Q: What is the target, and where does the binder sit?

A: It is a STAS/SEC14 domain-containing protein, or possibly one domain of it, from Candidatus Lambdaproteobacteria bacterium RIFOXYD2_FULL_50_16. The site spans helices and neighbouring strands and loops, mixing nonpolar and charged side chains. All structures and outcomes here come from a structural model, so they are plausible predictions that no experiment has checked.

Q: The target sequence is: MYKLEVHKHEKLVVAEYASSVTMAEVIEVTQKMITHPDYNPSLDGVSDYRNGNILFSVQEITAFADEASKNKIAAGRWCMLVSRPQETALLAIFKEHVKAQHPIELFCTLKAASEYLGKDLSKYLPLD

The starting design, an 82-residue minibinder, is: QKKKKKKQYSEDEALKIIRELYREFKFWRKSKDESAKGRRKFYDYLEEVFEFLFILLLGDDGGDDDEDEVEERRKRVRKILQ

Co-folded model of the target and the binder:
């Protein structure tokens, strides 16, 4: 389950995941983002997995990362919000896999992610 | 019969990734409790993250690991966190 918002004025993409999170959902979110009329690659972004149980494998996320990097879908400042060790480990592997093309940061708190982006994420995402 | 051809990283590559991530993770602000207890909770979290990293990068996560394999992974993680 997910919610995707593209905030043109704030120059921010917000992807919030909840419950079980499949690779098909991440692909769908990405496709909806790149086709969104207010999207362009310069926007900053946050993917919030704090309430998501990740069901995809290392192999699935790295294959996705290769396709996303090949198509250069994002160039802004991106971070991922995490709360549990297993999801954190999996997304850290993703971060390392794409770091040469698109540096991504991981944060455990909404405050830290907001400081990184220089944007108040509490307007869009639930508090910790 | 399922295929177990999921090794994407050598042990040296995986350890390098884990060390780089450890250096970054110490800047995380998981808790506002800056007491010794709050810092220990955060390091317990990281220890668990790194145990999962070893499984995902090096191990078969089929769930058949015995007590000796689990303890060996924990020893590796503790050395990295030193």
């Amino acid at each position: 389950m997910y919610k995707l918002e593209v905030h043109k004025h704030e120059k921010l993409v917000v992807a919030e995941y909840a419950s079980s999170v499949t690779m098909a959902e991440v692909i769908e979110v990405t496709q909806k983002m790149i086709t969104h009329p207010d999207y362009n690659p310069s926007l900053d972004g946050v993917s919030d997995y704090r309430n998501g149980n990740i069901l995809f494998s290392v192999q699935e996320i790295t294959a996705f990362a290769d396709e996303a990097s090949k198509n250069k879908i994002a160039a802004g400042r991106w971070c991922m919000l995490v709360s549990r060790p297993q999801e954190t480990a999996l997304l850290a592997i993703f971060k390392e896999h794409v770091k040469a093309q698109h540096p991504i940061e991981l944060f455990c708190t909404l405050k830290a992610a907001s400081e990184y982006l220089g944007k108040d994420l509490s307007k869009y995402l639930p508090l910790d | 019969q399922k295929k177990k051809k999921k090794k994407q990283y050598s042990e040296d590559e995986a350890l390098k990734i884990i060390r780089e991530l450890y250096r970054e993770f110490k800047f995380w602000r998981k808790s506002k409790d800056e007491s010794a207890k709050g810092r220990r909770k955060f390091y317990d979290y990281l220890e668990e993250v790194f145990e999962f990293l070893f499984i995902l990068l090096l191990g078969d996560d089929g769930g058949d690991d015995d007590e000796d394999e689990v303890e060996e992974r924990r020893k590796r993680v503790r050395k990295i966190l030193q």

How do they meet?

A: The binder's helix 2 lays Y45, V49, F52, L53, L56 and L57 along a largely nonpolar patch that includes target P85, A89 and I93. Helix 1 reaches target K95, E96 and L106. This design is the current lead, against which a variant is compared.

Q: What do the binder substitutions K6S and L21W do?

A: Computed binding goes down. In helix 1, L21 rests against target A92 and E96, whereas W21 meets T88 and A92. The bulky ring may fit less well, though the loop change, which leaves S6 grazing target Q59, could contribute.

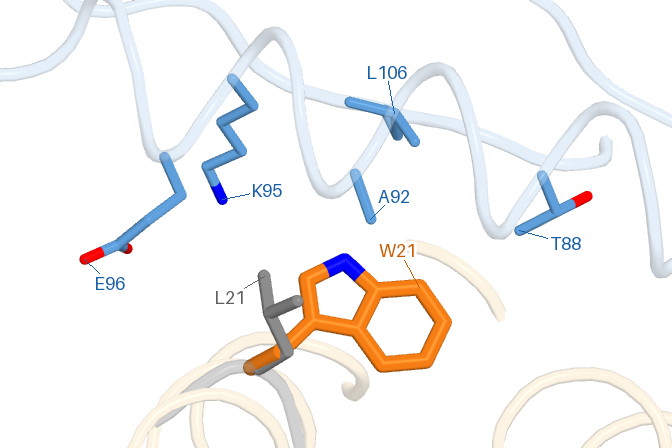
L21W near target T88, A92 and E96, with the old side chain gray, the new one orange and target residues blue. The close-ups each come from a single predicted structure, whose polar contacts are dashed; the description keeps to bonds found in a majority of the models.

Q: And Y9S with F52D?

A: Computed binding falls sharply, and the model cannot place the binder reliably. F52 in helix 2 covers target P85 and Q86, while loop residue Y9 only brushes the target. Putting a charge against proline's nonpolar ring is the likelier cause.

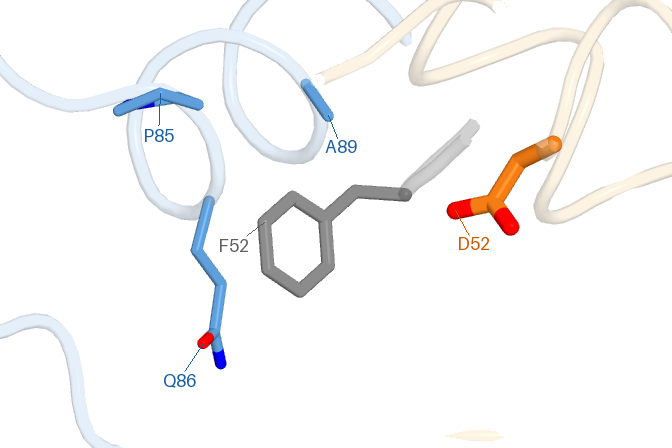
F52D overlaid on the earlier pose, with target P85, Q86 and A89.

Q: What about K30M and V49H?

A: There is a large drop in computed binding, with no dependable pose. K30 in helix 1 hardly reaches the target, but V49 in helix 2 nestles against target P85, T88 and A89. Histidine may be too large and polar there.

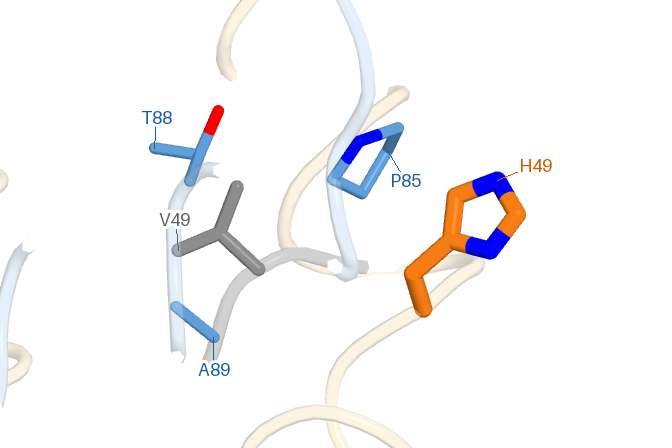
V49H overlaid on the earlier pose, with target P85, T88 and A89.

Q: How does F25Y with Y45R fare?

A: Computed binding goes far down, leaving the pose uncertain. F25 in helix 1 has no regular target partner. Y45 in helix 2 lies against target R84, P85, T88 and C108 and hydrogen-bonds to T88. Arginine probably replaces that ring poorly and brings positive charge near R84.

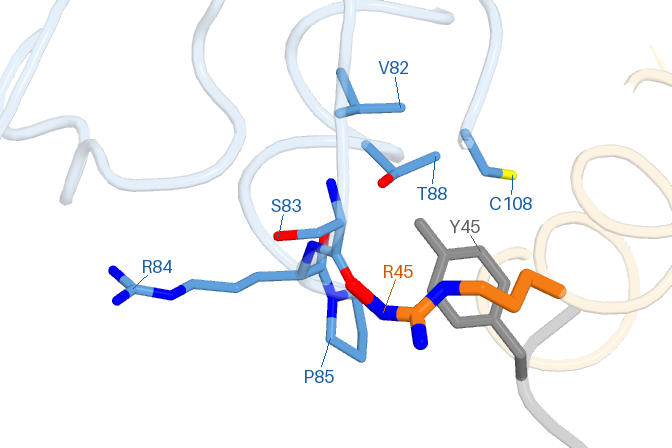
Y45R among target R84, P85, T88 and C108.

Q: What happens with K32E and F52L?

A: Computed binding holds steady. L52 keeps the contacts with target P85 and Q86, suggesting that a nonpolar side chain suffices without an aromatic ring. In helix 1, E32 newly touches target T109. Neither substitution is kept.

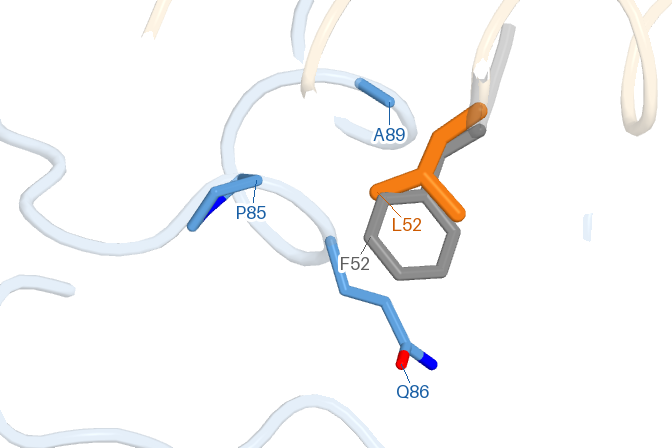
F52L beside target P85, Q86 and A89.

Q: And Y45R together with L53F?

A: Computed binding drops steeply, and no trustworthy pose emerges. L53 in helix 2 sits on target A89 and I93, where phenylalanine might be crowded. Y45R appears in both this and an earlier large loss, which makes it the main suspect.

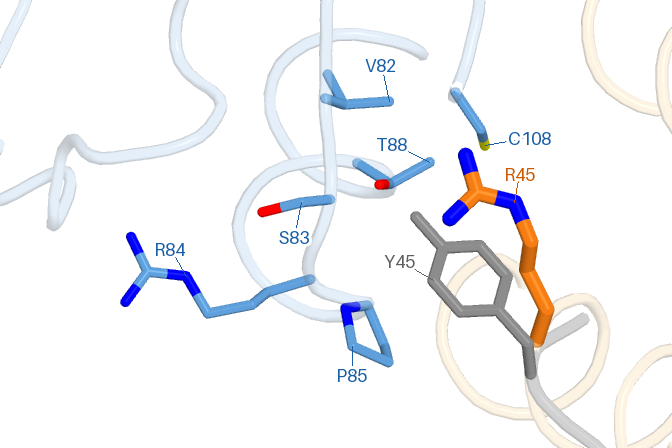
Y45R overlaid on the earlier pose, with target R84, P85, T88 and C108.

Q: What do L21T and E24Q do in helix 1?

A: They leave computed binding about level. The smaller T21 only skims target A92. Q24 gives up the salt bridge to target K95, escapes the like charge of E96, and hydrogen-bonds to E105 and the L106 backbone. Gains and losses may cancel, and the current lead stays.

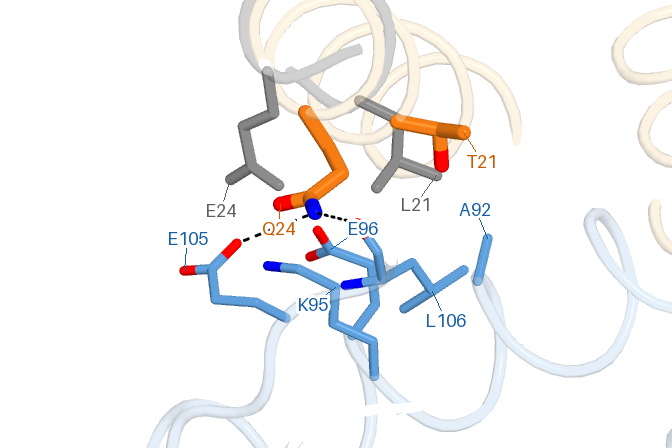
E24Q and L21T with target A92, K95, E96, E105 and L106.

Q: What about K6R and L56Q?

A: Computed binding is essentially unchanged, although the pose shifts. Loop position 6 stays free of the target. In helix 2, L56 touches target V58, A89, L90 and I93, while the polar Q56 keeps only V58. A new hydrogen bond from binder Y45 to the target R84 backbone may compensate. The pair is not retained.

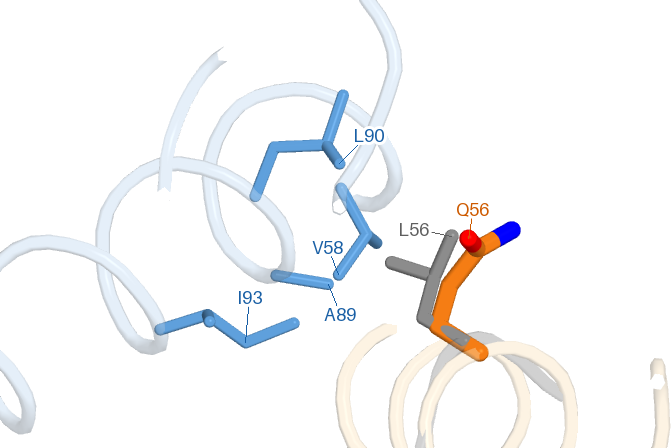
L56Q near target V58, A89, L90 and I93.

Q: How do E24N and V49I turn out?

A: Computed binding goes up sharply, and this variant becomes the current lead. N24 trades the K95 salt bridge and E96 repulsion for hydrogen bonds to target E105 and the L106 backbone, plus contact with F107. I49 fills valine's place on target P85, T88 and A89 with an extra carbon.

The pose shifts too: binder E20 now pairs with target K95, L21 meets L106, and F25 reaches V82. A short amide seems well suited to the strand, but Q24 makes similar hydrogen bonds without a net gain, so neither substitution can take sole credit.

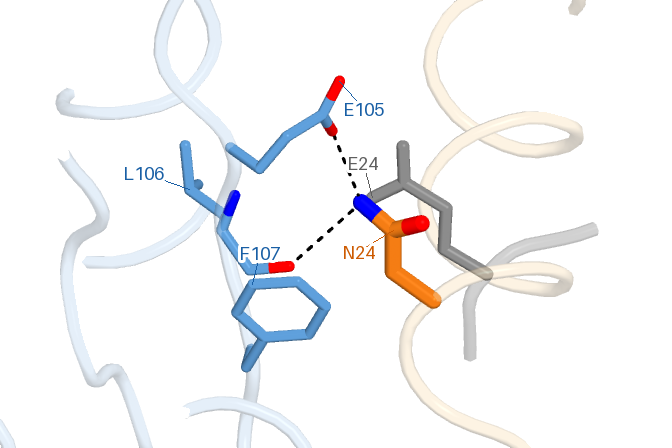
E24N with target E105, L106 and F107, the old binder overlaid on the new pose.

Q: From there, what do R29L and L57T do?

A: They send computed binding down. Position 29 in helix 1 has no lasting target contact either way. T57 in helix 2 still touches target I93, but is smaller, more polar and less favourable in a helix than leucine, which may matter.

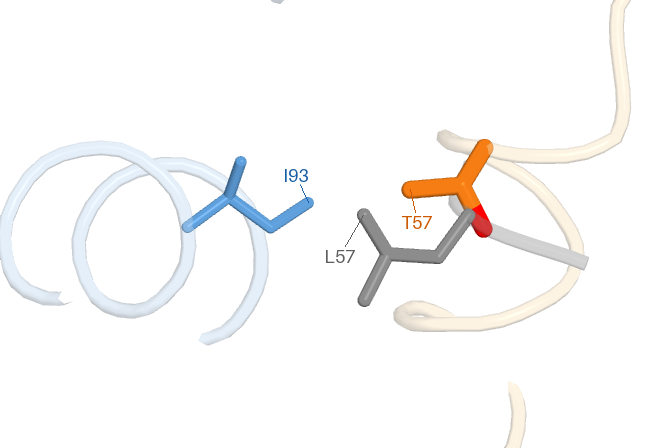
L57T against target I93.

Q: And K5L with Y45N?

A: The fall in computed binding is large, and the binder has no clear placement. Loop residue K5 is not engaged with the target. Y45 now rests on target S83 and P85 and hydrogen-bonds to the S83 backbone; asparagine is probably too short to do the same.

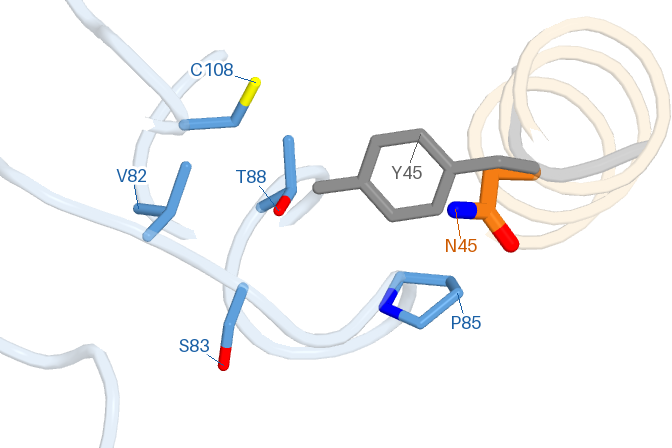
Y45N near target V82, S83 and P85.

Q: What about F27E and K32E, both in helix 1?

A: Computed binding stays much the same. F27 leans on target A112 and E115. E27 gains a salt bridge to K111 but sits near the like-charged E115, plausibly an even trade. E32 finds no steady partner, and the current lead stands.

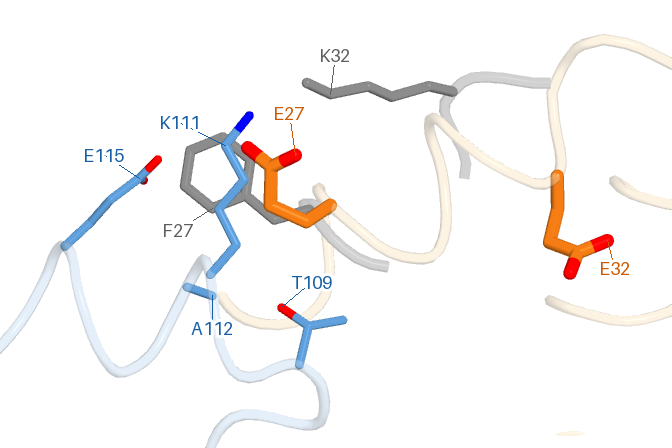
F27E and K32E with target T109, K111, A112 and E115.

Q: What follows from F25L and L57P?

A: Computed binding goes down steeply, and the pose moves. In the current lead, F25 is tucked against target V82, T88, L106, F107 and C108; leucine loses all of these. P57 loses target I93, and proline tends to disrupt a helix. Binder N24 and Y45 also lose their hydrogen bonds to the target backbone. Either substitution could be responsible.

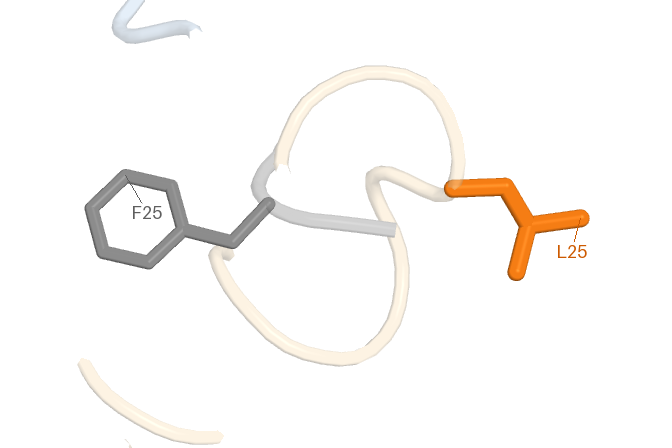
F25L with the old binder overlaid on the new pose, and no target residue close enough to draw.

Q: And F25Y with Y45H?

A: Computed binding sinks a long way, with a shifted pose. H45 retains the hydrogen bond to the target S83 backbone and the contact with P85, whereas Y25 loses its steady hold on the target. The nonpolar niche may have no room for a hydroxyl, though histidine's smaller ring could also cost something.

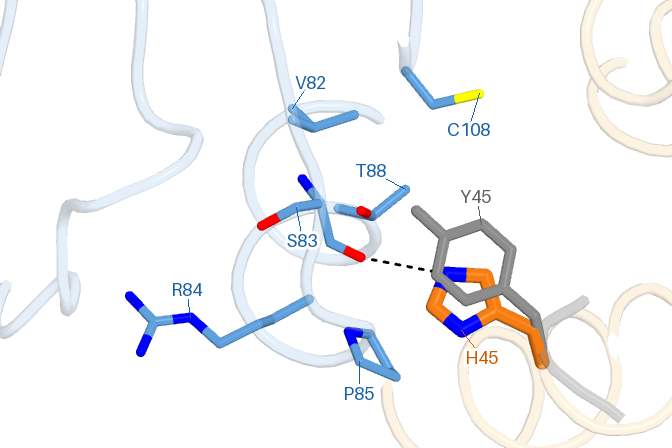
Y45H beside target S83, R84 and P85.

Q: What do E20D and W28G do?

A: Computed binding declines. Both lie in helix 1. The shorter D20 loses the salt bridge to target K95 yet remains near the negative E96. Glycine removes the ring that covers target C108 and T109, and may loosen the helix.

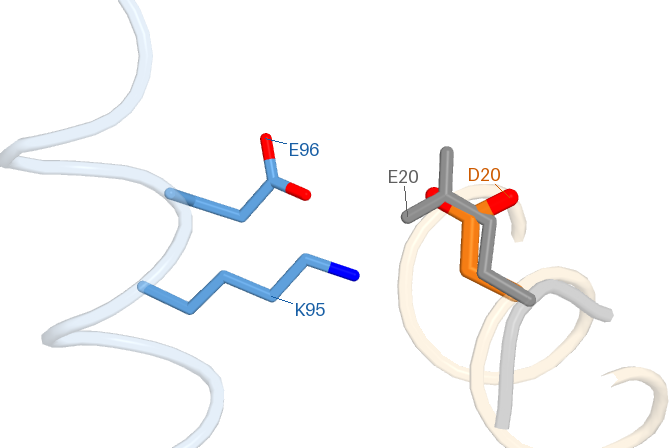
E20D near target K95 and E96.

Q: How about I17M and R29V?

A: Down goes computed binding, although M17 in helix 1 adds target A92 and I93 to isoleucine's contact with E96. Position 29 still has no steady partner. The contacts do not explain this loss; both variants that replace R29 do worse, so it might support the binder itself.

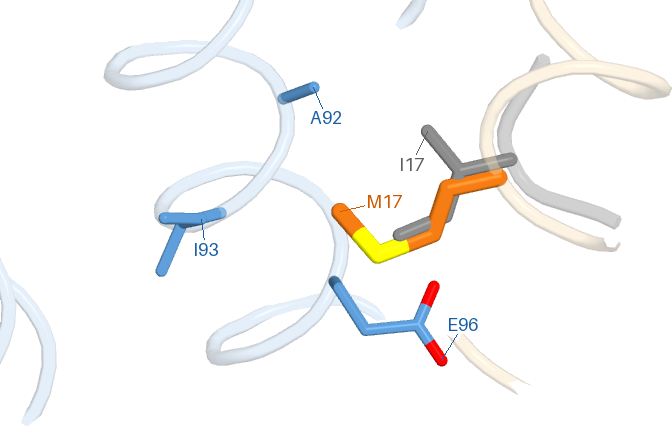
I17M with target A92, I93 and E96.

Q: And K7L with F52D?

A: Computed binding plunges, and the pose becomes unreliable. Loop residue K7 merely grazes target H97, while F52 covers P85 and Q86. Aspartate at 52 again accompanies a large loss, consistent with a need for nonpolar cover there.

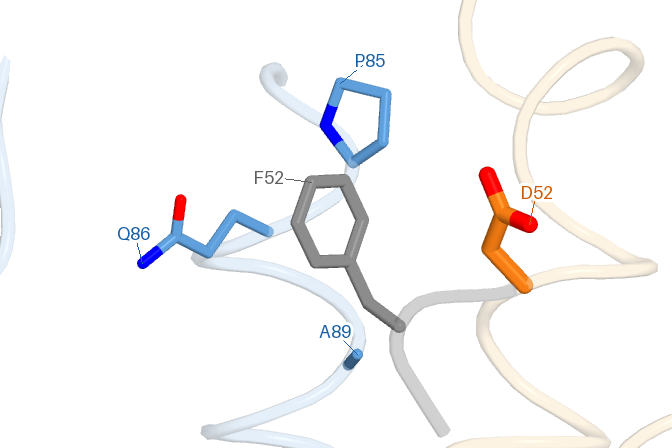
F52D overlaid on the earlier pose, with target P85, Q86 and A89.

Q: What happens with K16R and D33N?

A: Computed binding goes up, making this the current lead. Both are in helix 1. K16 has no steady partner, but the longer R16 forms a salt bridge with target E96, despite the positive K99 nearby. N33 stays out of contact. Binder K26 also gains a salt bridge to target E115, while F25 loses T88. The new charge pairs probably help, though the substitutions are not separated.

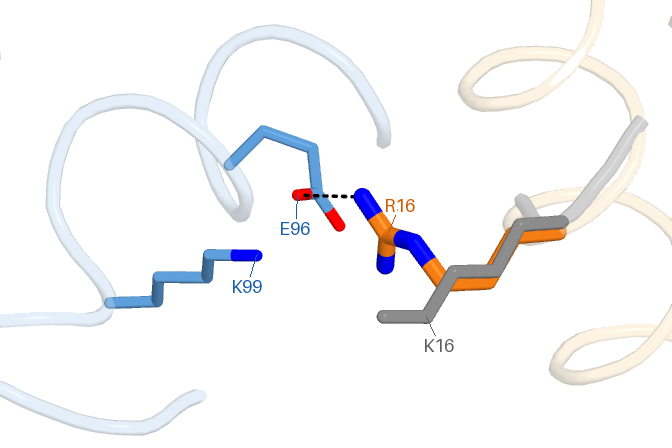
K16R with target E96 and K99.

Q: What about I49Y and F52I?

A: Computed binding goes down. Both helix 2 positions keep their partners, with Y49 adding target A92 and I52 adding A89. But the pose shifts, breaking the links from binder E20 to target K95, L21 to L106 and N24 to E105. Tyrosine's bulk may push helix 1 out of place.

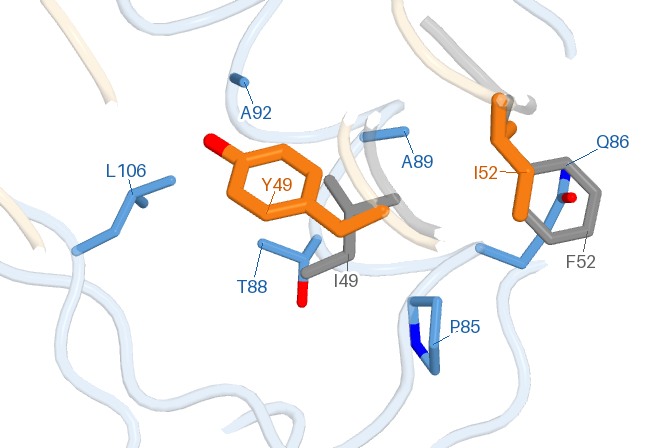
I49Y and F52I with target P85, Q86, T88, A89 and A92.

Q: Which design comes out best overall?

A: The one carrying K16R, E24N, D33N and V49I. Its computed binding is far above that of the start, and its interface is predicted with confidence.

Its sequence is: QKKKKKKQYSEDEALRIIRELYRNFKFWRKSKNESAKGRRKFYDYLEEIFEFLFILLLGDDGGDDDEDEVEERRKRVRKILQ

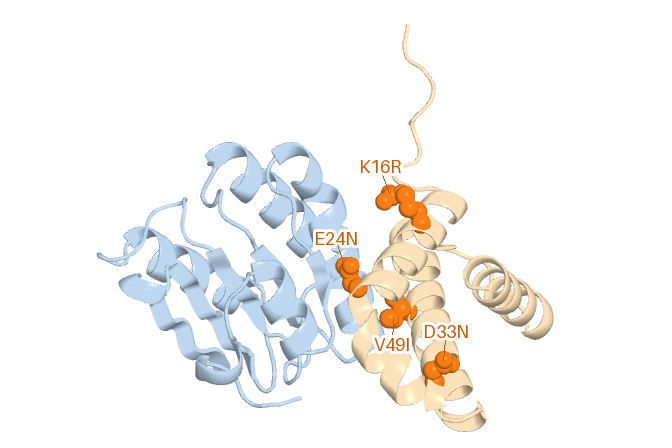
The final complex, with the target pale blue, the binder pale orange and side chains that differ from the start as orange spheres.

Q: What does this target want from a binder?

A: On helix 2, the predictions favor nonpolar cover for target P85, A89 and I93: isoleucine at 49, phenylalanine or leucine at 52, and leucines at 53 and 57, with 56 more forgiving. They also favor tyrosine at 45, against target S83 and P85.

On helix 1, they favor asparagine at 24 for hydrogen bonds to target E105 and the L106 backbone, phenylalanine at 25 against V82, F107 and C108, and tryptophan at 28 over C108. Long charged side chains complete the interface, with R16 reaching target E96, E20 reaching K95 and K26 reaching E115.

Since the substitutions come in pairs, individual effects remain inferences. The predictions argue against aspartate at 52, large rings at 21 or 49, glycine at 28, proline at 57, shortening E20, and replacing F25 or Y45.